Notes on an antibody Fv designed against an Acinetobacter DUF551 domain-containing protein

Target sequence: MIDLEQERKDFEEQWKVLGGHLLYVEWTTDHMYSLSATANALSKSDRISLFNAINTAWGLWVVQANQKKSVIDSLKAQLGQLDKVWISVDFMLPNEGEKVLIMIGDEQTVAEKCNVFGFIDVIDREALRTDLITYWMPLPKSPVKEGD

Starting Fv: VH: EVQLQESGPSLVKPSQTLSLTCSVTGDSIIIRFWSWIRKFPGNKLEYMGYIPSEGKTIYHPSLKSRISITRDTSKNQYYLQLNSVTTEDTATYYCARFLGKYWGQGTSVTVSS VL: DIVLTQSPATLSVTPGDSVSLSCRASQSSGNYLHWYQQKSHESPRLLIKYASELASGIPSRFSGSGSGTDFTLSINSVETEDFGMYFCQQFKDGLVTFGGGTKLEIK

Predicted structure:
Amino acid sequence: MIDLEQERKDFEEQWKVLGGHLLYVEWTTDHMYSLSATANALSKSDRISLFNAINTAWGLWVVQANQKKSVIDSLKAQLGQLDKVWISVDFMLPNEGEKVLIMIGDEQTVAEKCNVFGFIDVIDREALRTDLITYWMPLPKSPVKEGD
Amino acid sequence: EVQLQESGPSLVKPSQTLSLTCSVTGDSIIIRFWSWIRKFPGNKLEYMGYIPSEGKTIYHPSLKSRISITRDTSKNQYYLQLNSVTTEDTATYYCARFLGKYWGQGTSVTVSS
Amino acid sequence: DIVLTQSPATLSVTPGDSVSLSCRASQSSGNYLHWYQQKSHESPRLLIKYASELASGIPSRFSGSGSGTDFTLSINSVETEDFGMYFCQQFKDGLVTFGGGTKLEIK
Repeated sequence: MIDLEQERKDFEEQWKVLGGHLLYVEWTTDHMYSLSATANALSKSDRISLFNAINTAWGLWVVQANQKKSVIDSLKAQLGQLDKVWISVDFMLPNEGEKVLIMIGDEQTVAEKCNVFGFIDVIDREALRTDLITYWMPLPKSPVKEGD
Repeated sequence: EVQLQESGPSLVKPSQTLSLTCSVTGDSIIIRFWSWIRKFPGNKLEYMGYIPSEGKTIYHPSLKSRISITRDTSKNQYYLQLNSVTTEDTATYYCARFLGKYWGQGTSVTVSS
Repeated sequence: DIVLTQSPATLSVTPGDSVSLSCRASQSSGNYLHWYQQKSHESPRLLIKYASELASGIPSRFSGSGSGTDFTLSINSVETEDFGMYFCQQFKDGLVTFGGGTKLEIK
């Protein structure tokens, strides 16, 4: 679900950049524009043209926003799958202070990324041999409670 | 429980090499950094150096020309060699895990003619 | 090399007093500084990790503060078992050094 109030704000800003104005229209609870009372100063032809122009532009904006959200959601789902696979330390490293699951030798353990030592254990915060650490992955999120 | 124990001679003559062994039990030495520290008469501590990976060591600069720290993972031991000792090397020598959670009990070494 | 200067060299106190021991670094050590206690005939004991983190099993009367170049070990209400040597240790940039120590002794 796209945030129609935020999309409205972004659309209206862009509408103004392109030379549009909002003097003769008002935003409705149906999330589209209607003519305001001030539009009575315009001819019937100009009122119709304005109503059609802004609502057509808004409609196109909403279509594009939904398409972008669909792409973003697909990319987030793909990134979520990457969070479930081991990442080689030769490819990338976690950020300073990030707690991650590591492979060290044949074992799995939780470690914290430390720029001084590479990785430190989470209990004693003492350096681990980085030449034996081959892979890491983000920790799983804590179980979700209440309101699920 | 992790335990460290130093072993080696208590008396070494000047110009000889001091060789000490640290035996580690209760954990493998493979994934950690391991160090040698000494305490001089007068209660001064010196961090002599540590071995963070295979073939890589970091030493106190004043000792760099005559110190060697090595390990043997099959024996779960690591070693100190200090060449060309003088009476100023008389100290209690400790092995310790890198940042000091576990220490050996220390071994007193006297360098004397 | 980062030089650690501890002061005072000796501190004489009565049990129950609160004390502070100073460690000053010649260059910033960030929070890469540990504190150790060493009593007669014992190996050093880790007290404080990363300037301010209390090590496992250490009584809460011990605390550490500071960062960069100025560090303090505080003992609230010294007990008879606390007398001995106290050392700071820095480990920034991989080279590890100790301060000269402070002797805490009974008055």

The site centered on a target loop running from Asp124 to Arg129, rich in charged side chains, with Val116, Phe117 and Asp121 nearby. Numbering is sequential along each chain and follows no antibody scheme. Binder residues are marked VH or VL, and unmarked residues belong to the target. No binder here was made or tested; all structures and binding effects are predictions. The starting Fv served as the first lead.

Round 1 made the change VL Y50V, and predicted recognition of the target was poorer. In CDR-L2, VL Tyr50 had rested against Arg125 and hydrogen bonded to its backbone. Valine has neither the reach nor the hydroxyl of tyrosine, which may account for the loss, although the variant could not be placed reliably on the target. The change was dropped.

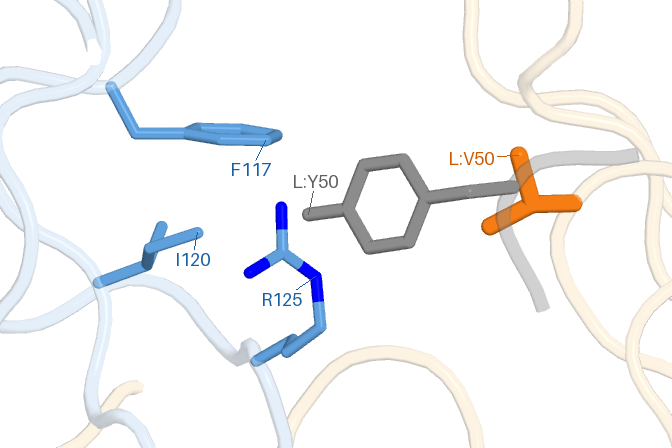
VL Y50V near Phe117, Ile120 and Arg125, with the old side chain in gray, the new one in orange and target residues in blue. The close-ups each come from a single predicted structure, whose polar contacts are dashed; the text follows the consensus of the predictions, so the two can differ.

Round 2 scored VH L99V against the current lead, and predicted binding was judged about equivalent. VH Leu99, in CDR-H3, had lain against Phe117 and Glu126, whereas the shorter valine only grazed Glu126. Some neighboring contacts went too, but new hydrogen bonds, from the VH Lys101 backbone to Glu126 and from VH Tyr102 to Asp124, may have compensated. The lead stayed as it was.

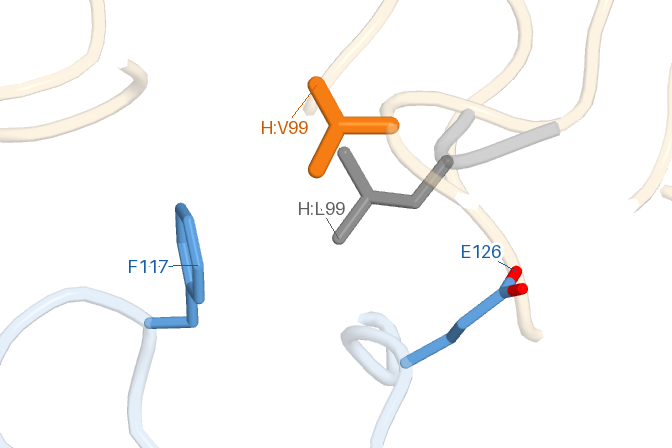
VH L99V beside Phe117 and Glu126.

In round 3, VH I31V/VL Y50V ranked far below the current lead for predicted binding. VH Ile31, in CDR-H1, had packed against Ile104 and shared a backbone hydrogen bond with Arg129. The variant gave no dependable pose and was discarded. Since the drop exceeded that of VL Y50V alone, shortening the side chain facing Ile104 probably added to the cost.

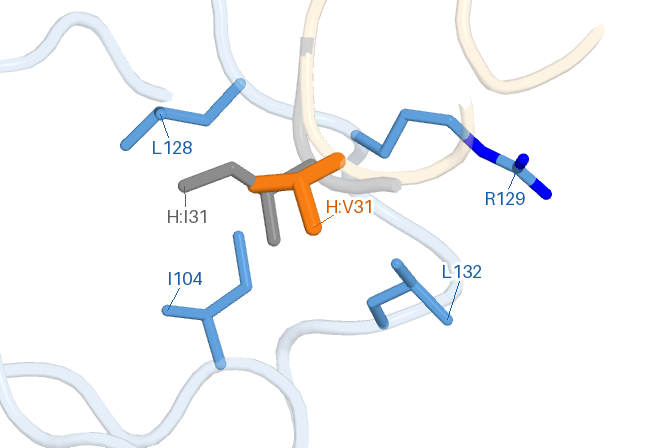
VH I31V with Ile104, Leu128, Arg129 and Leu132.

Round 4 introduced VH F33W, which outperformed the current lead in modelled binding. VH Phe33, in CDR-H1, had lain along Ala127, Leu128 and Arg129. Tryptophan kept the packing on Ala127 and Arg129, reached Phe117 and hydrogen bonded to the Leu128 backbone. Its larger ring and indole NH seemed well suited to a spot offering both nonpolar surface and exposed backbone. VL Tyr32 and VL Tyr50 also met Phe117, and the VH Glu54 backbone bonded to Asp131, while VH Phe98 left Ala127. This variant became the lead.

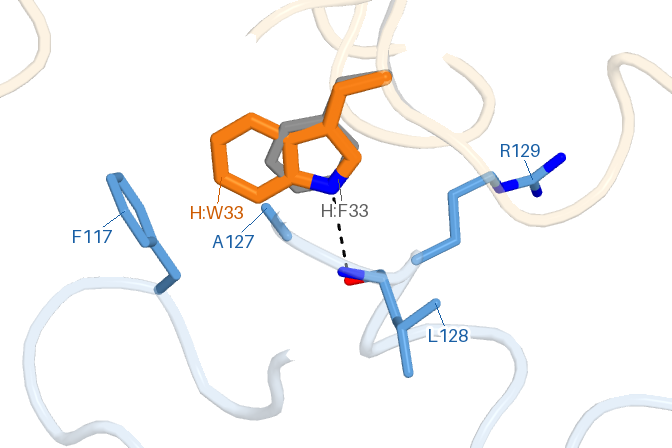
VH F33W among Phe117, Ala127, Leu128 and Arg129.

For VL Y32G in round 5, binding was expected to fall sharply. VL Tyr32, in CDR-L1, had covered Cys114, Val116 and Phe117, and glycine made no lasting contact. Removing the ring presumably uncovered this hydrophobic patch, and new backbone hydrogen bonds from VH Gly100 and VH Lys101 to Glu126 did not make up for it. The tyrosine was retained.

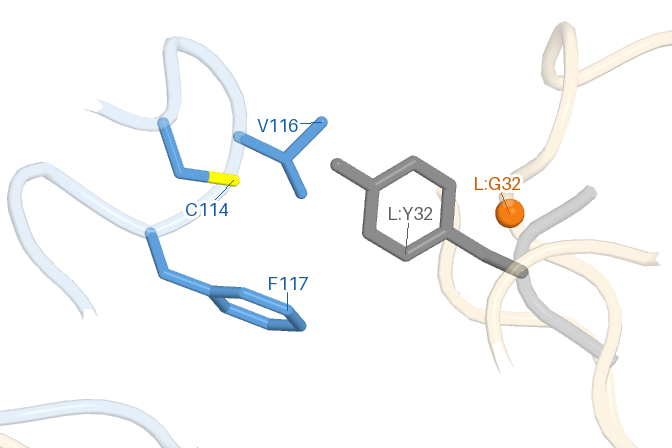
VL Y32G facing Cys114, Val116 and Phe117.

With VH I30Y/VL Y32W in round 6, predicted binding deteriorated. In CDR-H1, VH Tyr30 kept the isoleucine's backbone hydrogen bond to Arg129 and added packing on Leu132. VL Trp32 covered the same residues as the tyrosine had. Elsewhere, however, VH Glu54 lost its bond to Asp131 and VL Tyr50 came away from Phe117. The added bulk may have shifted the fit, but neither change could be singled out, and neither was kept.

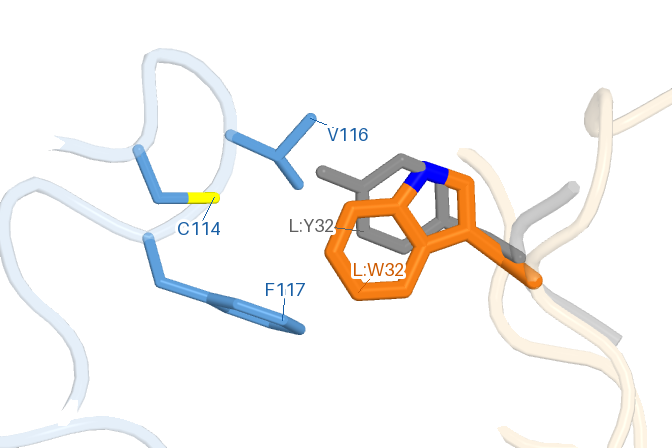
VL Y32W against Cys114, Val116 and Phe117.

Round 7 combined VH R32H/VL Y50L, and predicted recognition was much poorer. VH Arg32, in CDR-H1, had formed a salt bridge with Asp121 and packed on Leu128, while VL Tyr50 had engaged Phe117 and Arg125. Histidine is shorter than arginine and mostly uncharged, and leucine offers no side-chain hydrogen bond. Either loss could have mattered, but no trustworthy pose emerged to show it. The lead stood.

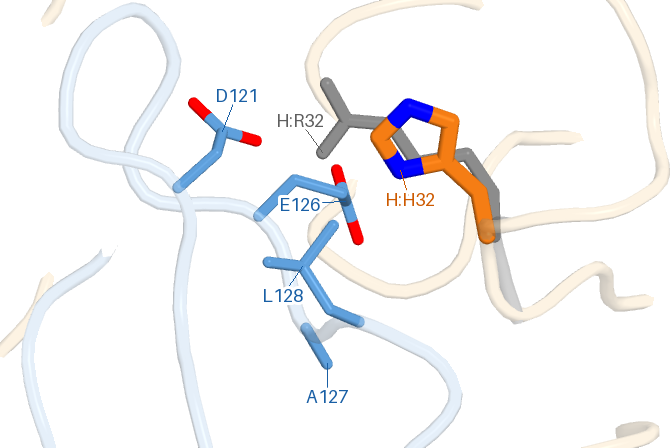
VH R32H with Asp121, Glu126, Ala127 and Leu128.

Round 8 compared VH I31Q/R97K with the current lead, and its computed binding was judged worse. VH Gln31 preserved the contacts with Ile104 and Arg129 and added a hydrogen bond to Glu107. In CDR-H3, VH Arg97 had formed salt bridges with both Asp124 and Glu126, but lysine merely rested on Glu126. Arginine's broad guanidinium group may span these acids in a way that lysine's amine cannot, though the glutamine could also have contributed. Both changes were set aside.

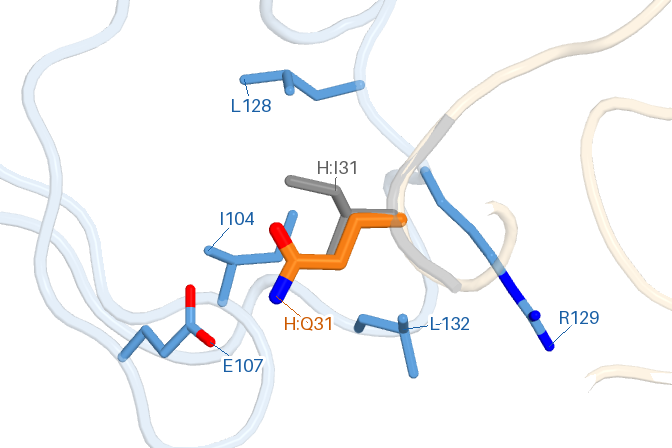
VH I31Q with Ile104, Glu107, Leu128, Arg129 and Leu132.

In round 9, VH E54Y ranked far lower than the current lead for predicted binding. VH Glu54, in CDR-H2, had paired with Arg129 in a salt bridge and bonded to Asp131 through its backbone. Tyrosine kept only the backbone bond. The lost charge pair, a poorly accommodated ring, or both might have been responsible. The change was not adopted.

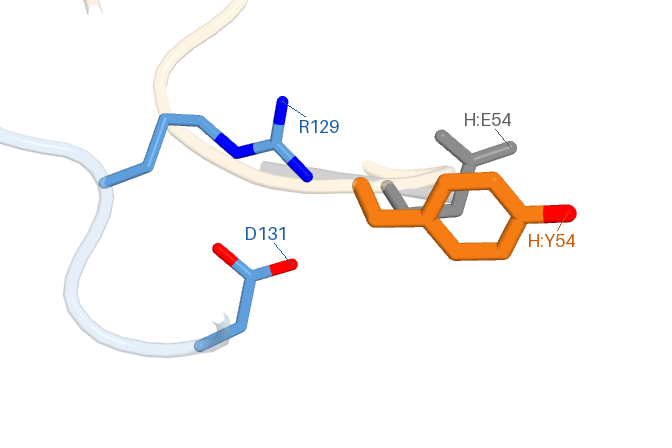
VH E54Y near Arg129 and Asp131.

Round 10 brought in VH E54K/L99Q, which roughly matched the current lead in modelled binding. VH Lys54 also gave up the Arg129 salt bridge while holding Asp131. VH Gln99 kept the leucine's contact with Glu126, reached Phe117 and hydrogen bonded to the Ala127 backbone. Those gains may have offset a loss, or the salt bridge may have mattered less than round 9 suggested, with the tyrosine ring the greater problem. The lead was unchanged.

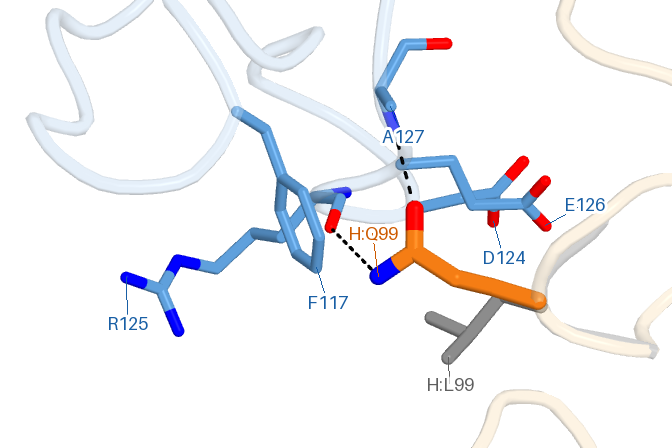
VH L99Q with Phe117, Asp124, Arg125, Glu126 and Ala127.

For VH P52S/R97P in round 11, the expectation was a steep fall in binding. VH Pro52, in CDR-H2, had only brushed Arg129, though it may have helped shape its loop. Proline at VH 97 removed the charge that paired with Asp124 and Glu126 and could have distorted CDR-H3. The pose was too uncertain to test either idea, and the pair was discarded.

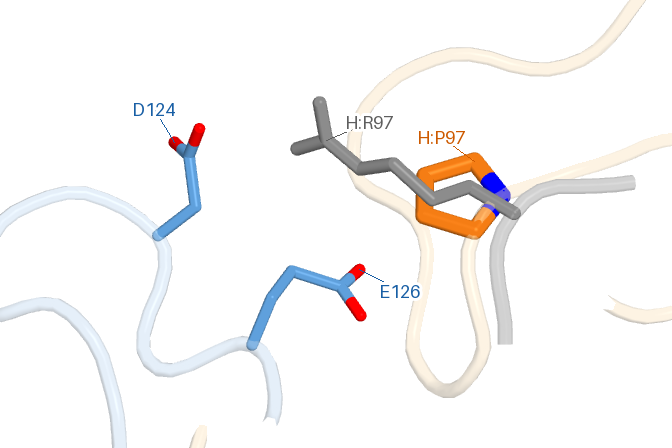
VH R97P beside Asp124 and Glu126.

With VH W33F/VL G30D in round 12, predicted binding declined. Back at VH 33, phenylalanine touched Ala127 and Arg129 but lost Phe117 and the hydrogen bond to Leu128. VH Ser53 and VH Glu54 also let go of Asp131, and the latter lost its salt bridge. VL 30, in CDR-L1, made no steady contact as either glycine or aspartate. Read alongside round 4, this pointed to the missing tryptophan as the likelier cause. The lead was kept.

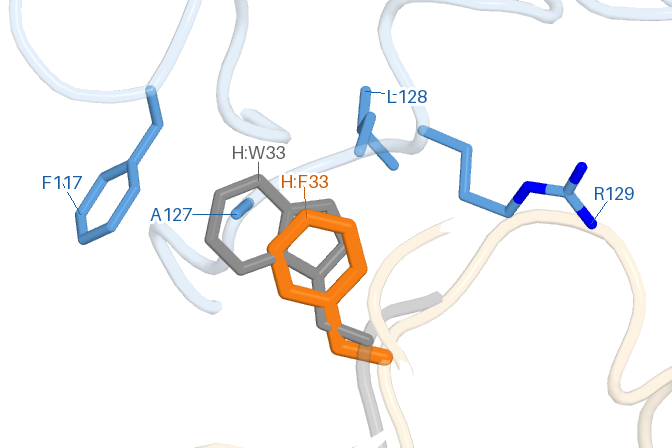
VH W33F among Phe117, Ala127, Leu128 and Arg129.

Round 13 paired VH L99M/VL N31K, and predicted recognition was better. VH Met99 packed on Glu126 as leucine had. In CDR-L1, VL Asn31 had made no consistent contact, and its replacement put a positive charge near Arg125, which would ordinarily be unfavorable. The contacts did not explain the gain, and neither change was tried alone. Both went into the new lead.

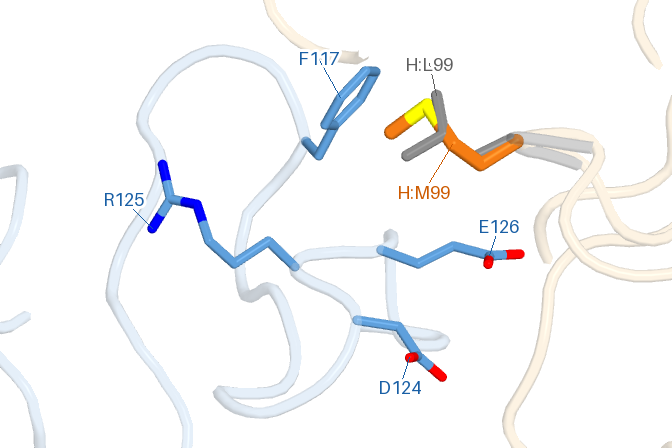
VH L99M with Phe117, Asp124, Arg125 and Glu126.

Round 14 set VH P52A/R97E against the current lead, and predicted binding was judged far worse. VH Pro52 had made only glancing contact with Arg129 and Asp131. Glutamate at VH 97 put a negative charge where arginine had bridged Asp124 and Glu126, so repulsion was a plausible cause. However, no reliable pose was found, and the effect of losing the proline could not be separated out. Neither change was carried forward.

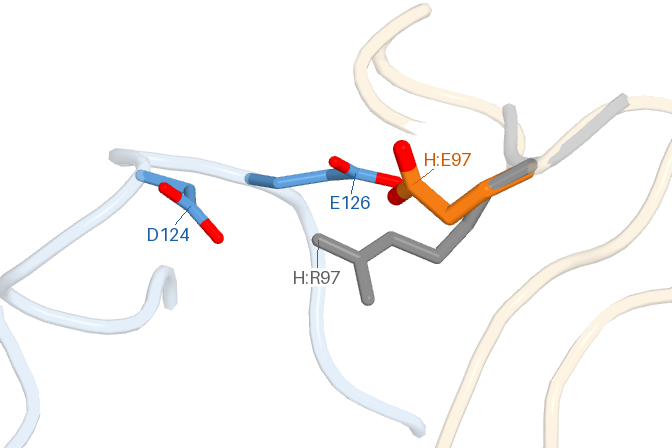
VH R97E near Asp124 and Glu126, with the variant laid onto the earlier design's pose.

In round 15, VH I30L/VL F91Y ranked above the current lead for predicted binding. VH Leu30 kept the backbone bond to Arg129 and gained hydrophobic packing on Leu132. In CDR-L3, VL Tyr91 lay on Val116 and Phe117 just as phenylalanine had. The Leu132 contact may have helped, but it also appeared in the poorer round 6 variant, and credit could not be assigned to either change. Both were kept.

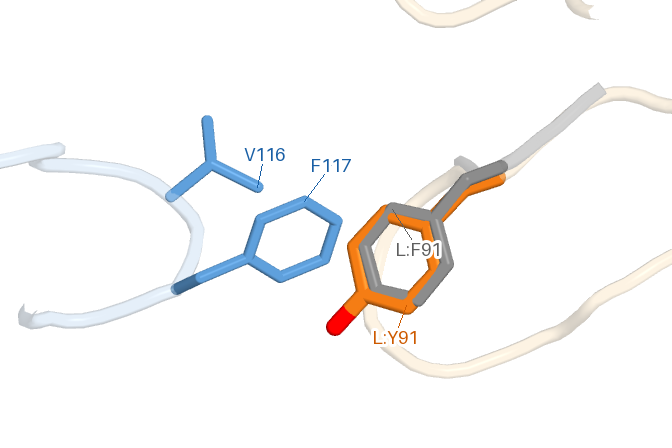
VL F91Y against Val116 and Phe117.

The best design overall carried VH I30L/F33W/L99M and VL N31K/F91Y. Its predicted binding was far better than that of the starting Fv, and its interface was modelled with moderate confidence.

Final Fv: VH: EVQLQESGPSLVKPSQTLSLTCSVTGDSILIRWWSWIRKFPGNKLEYMGYIPSEGKTIYHPSLKSRISITRDTSKNQYYLQLNSVTTEDTATYYCARFMGKYWGQGTSVTVSS VL: DIVLTQSPATLSVTPGDSVSLSCRASQSSGKYLHWYQQKSHESPRLLIKYASELASGIPSRFSGSGSGTDFTLSINSVETEDFGMYFCQQYKDGLVTFGGGTKLEIK

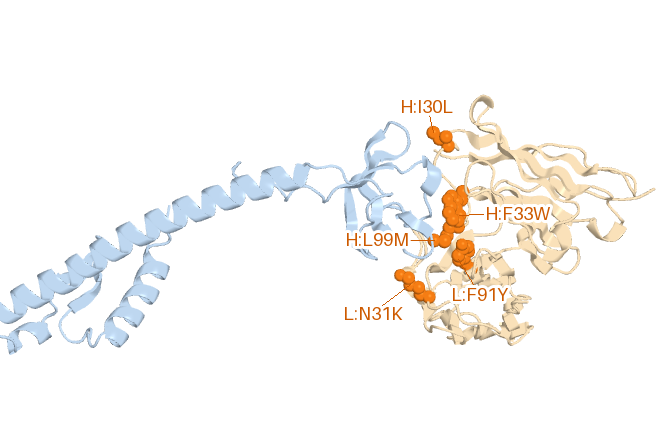
The whole final complex, with the target in pale blue, the binder in pale orange and the side chains that differ from the start as orange spheres.

Taken together, the predictions favored aromatic cover for the target's hydrophobic patch around Val116 and Phe117, supplied by VL Tyr32, VL Tyr91 and VH Phe98. Along the loop they favored rings that also hydrogen bond to backbone: VH Trp33 at Leu128, the only gain traced to a single change, and VL Tyr50 at Arg125. The target's acids were met by positive side chains, with VH Arg32 at Asp121, VH Arg97 across Asp124 and Glu126, and VH Lys101 at Asp124, while VL Glu53 paired with Arg125. Aliphatic residues at VH 30 and VH 31 covered Leu132 and Ile104 while their backbones held Arg129. VH 99 appeared tolerant of varied side chains.

The predictions disfavored shrinking VL Tyr32 or VL Tyr50 and placing tyrosine at VH 54. Every variant that replaced VH Ile31, VH Arg32, VH Pro52 or VH Arg97 also fared worse, so these are best left in place, although each was only ever changed alongside another residue.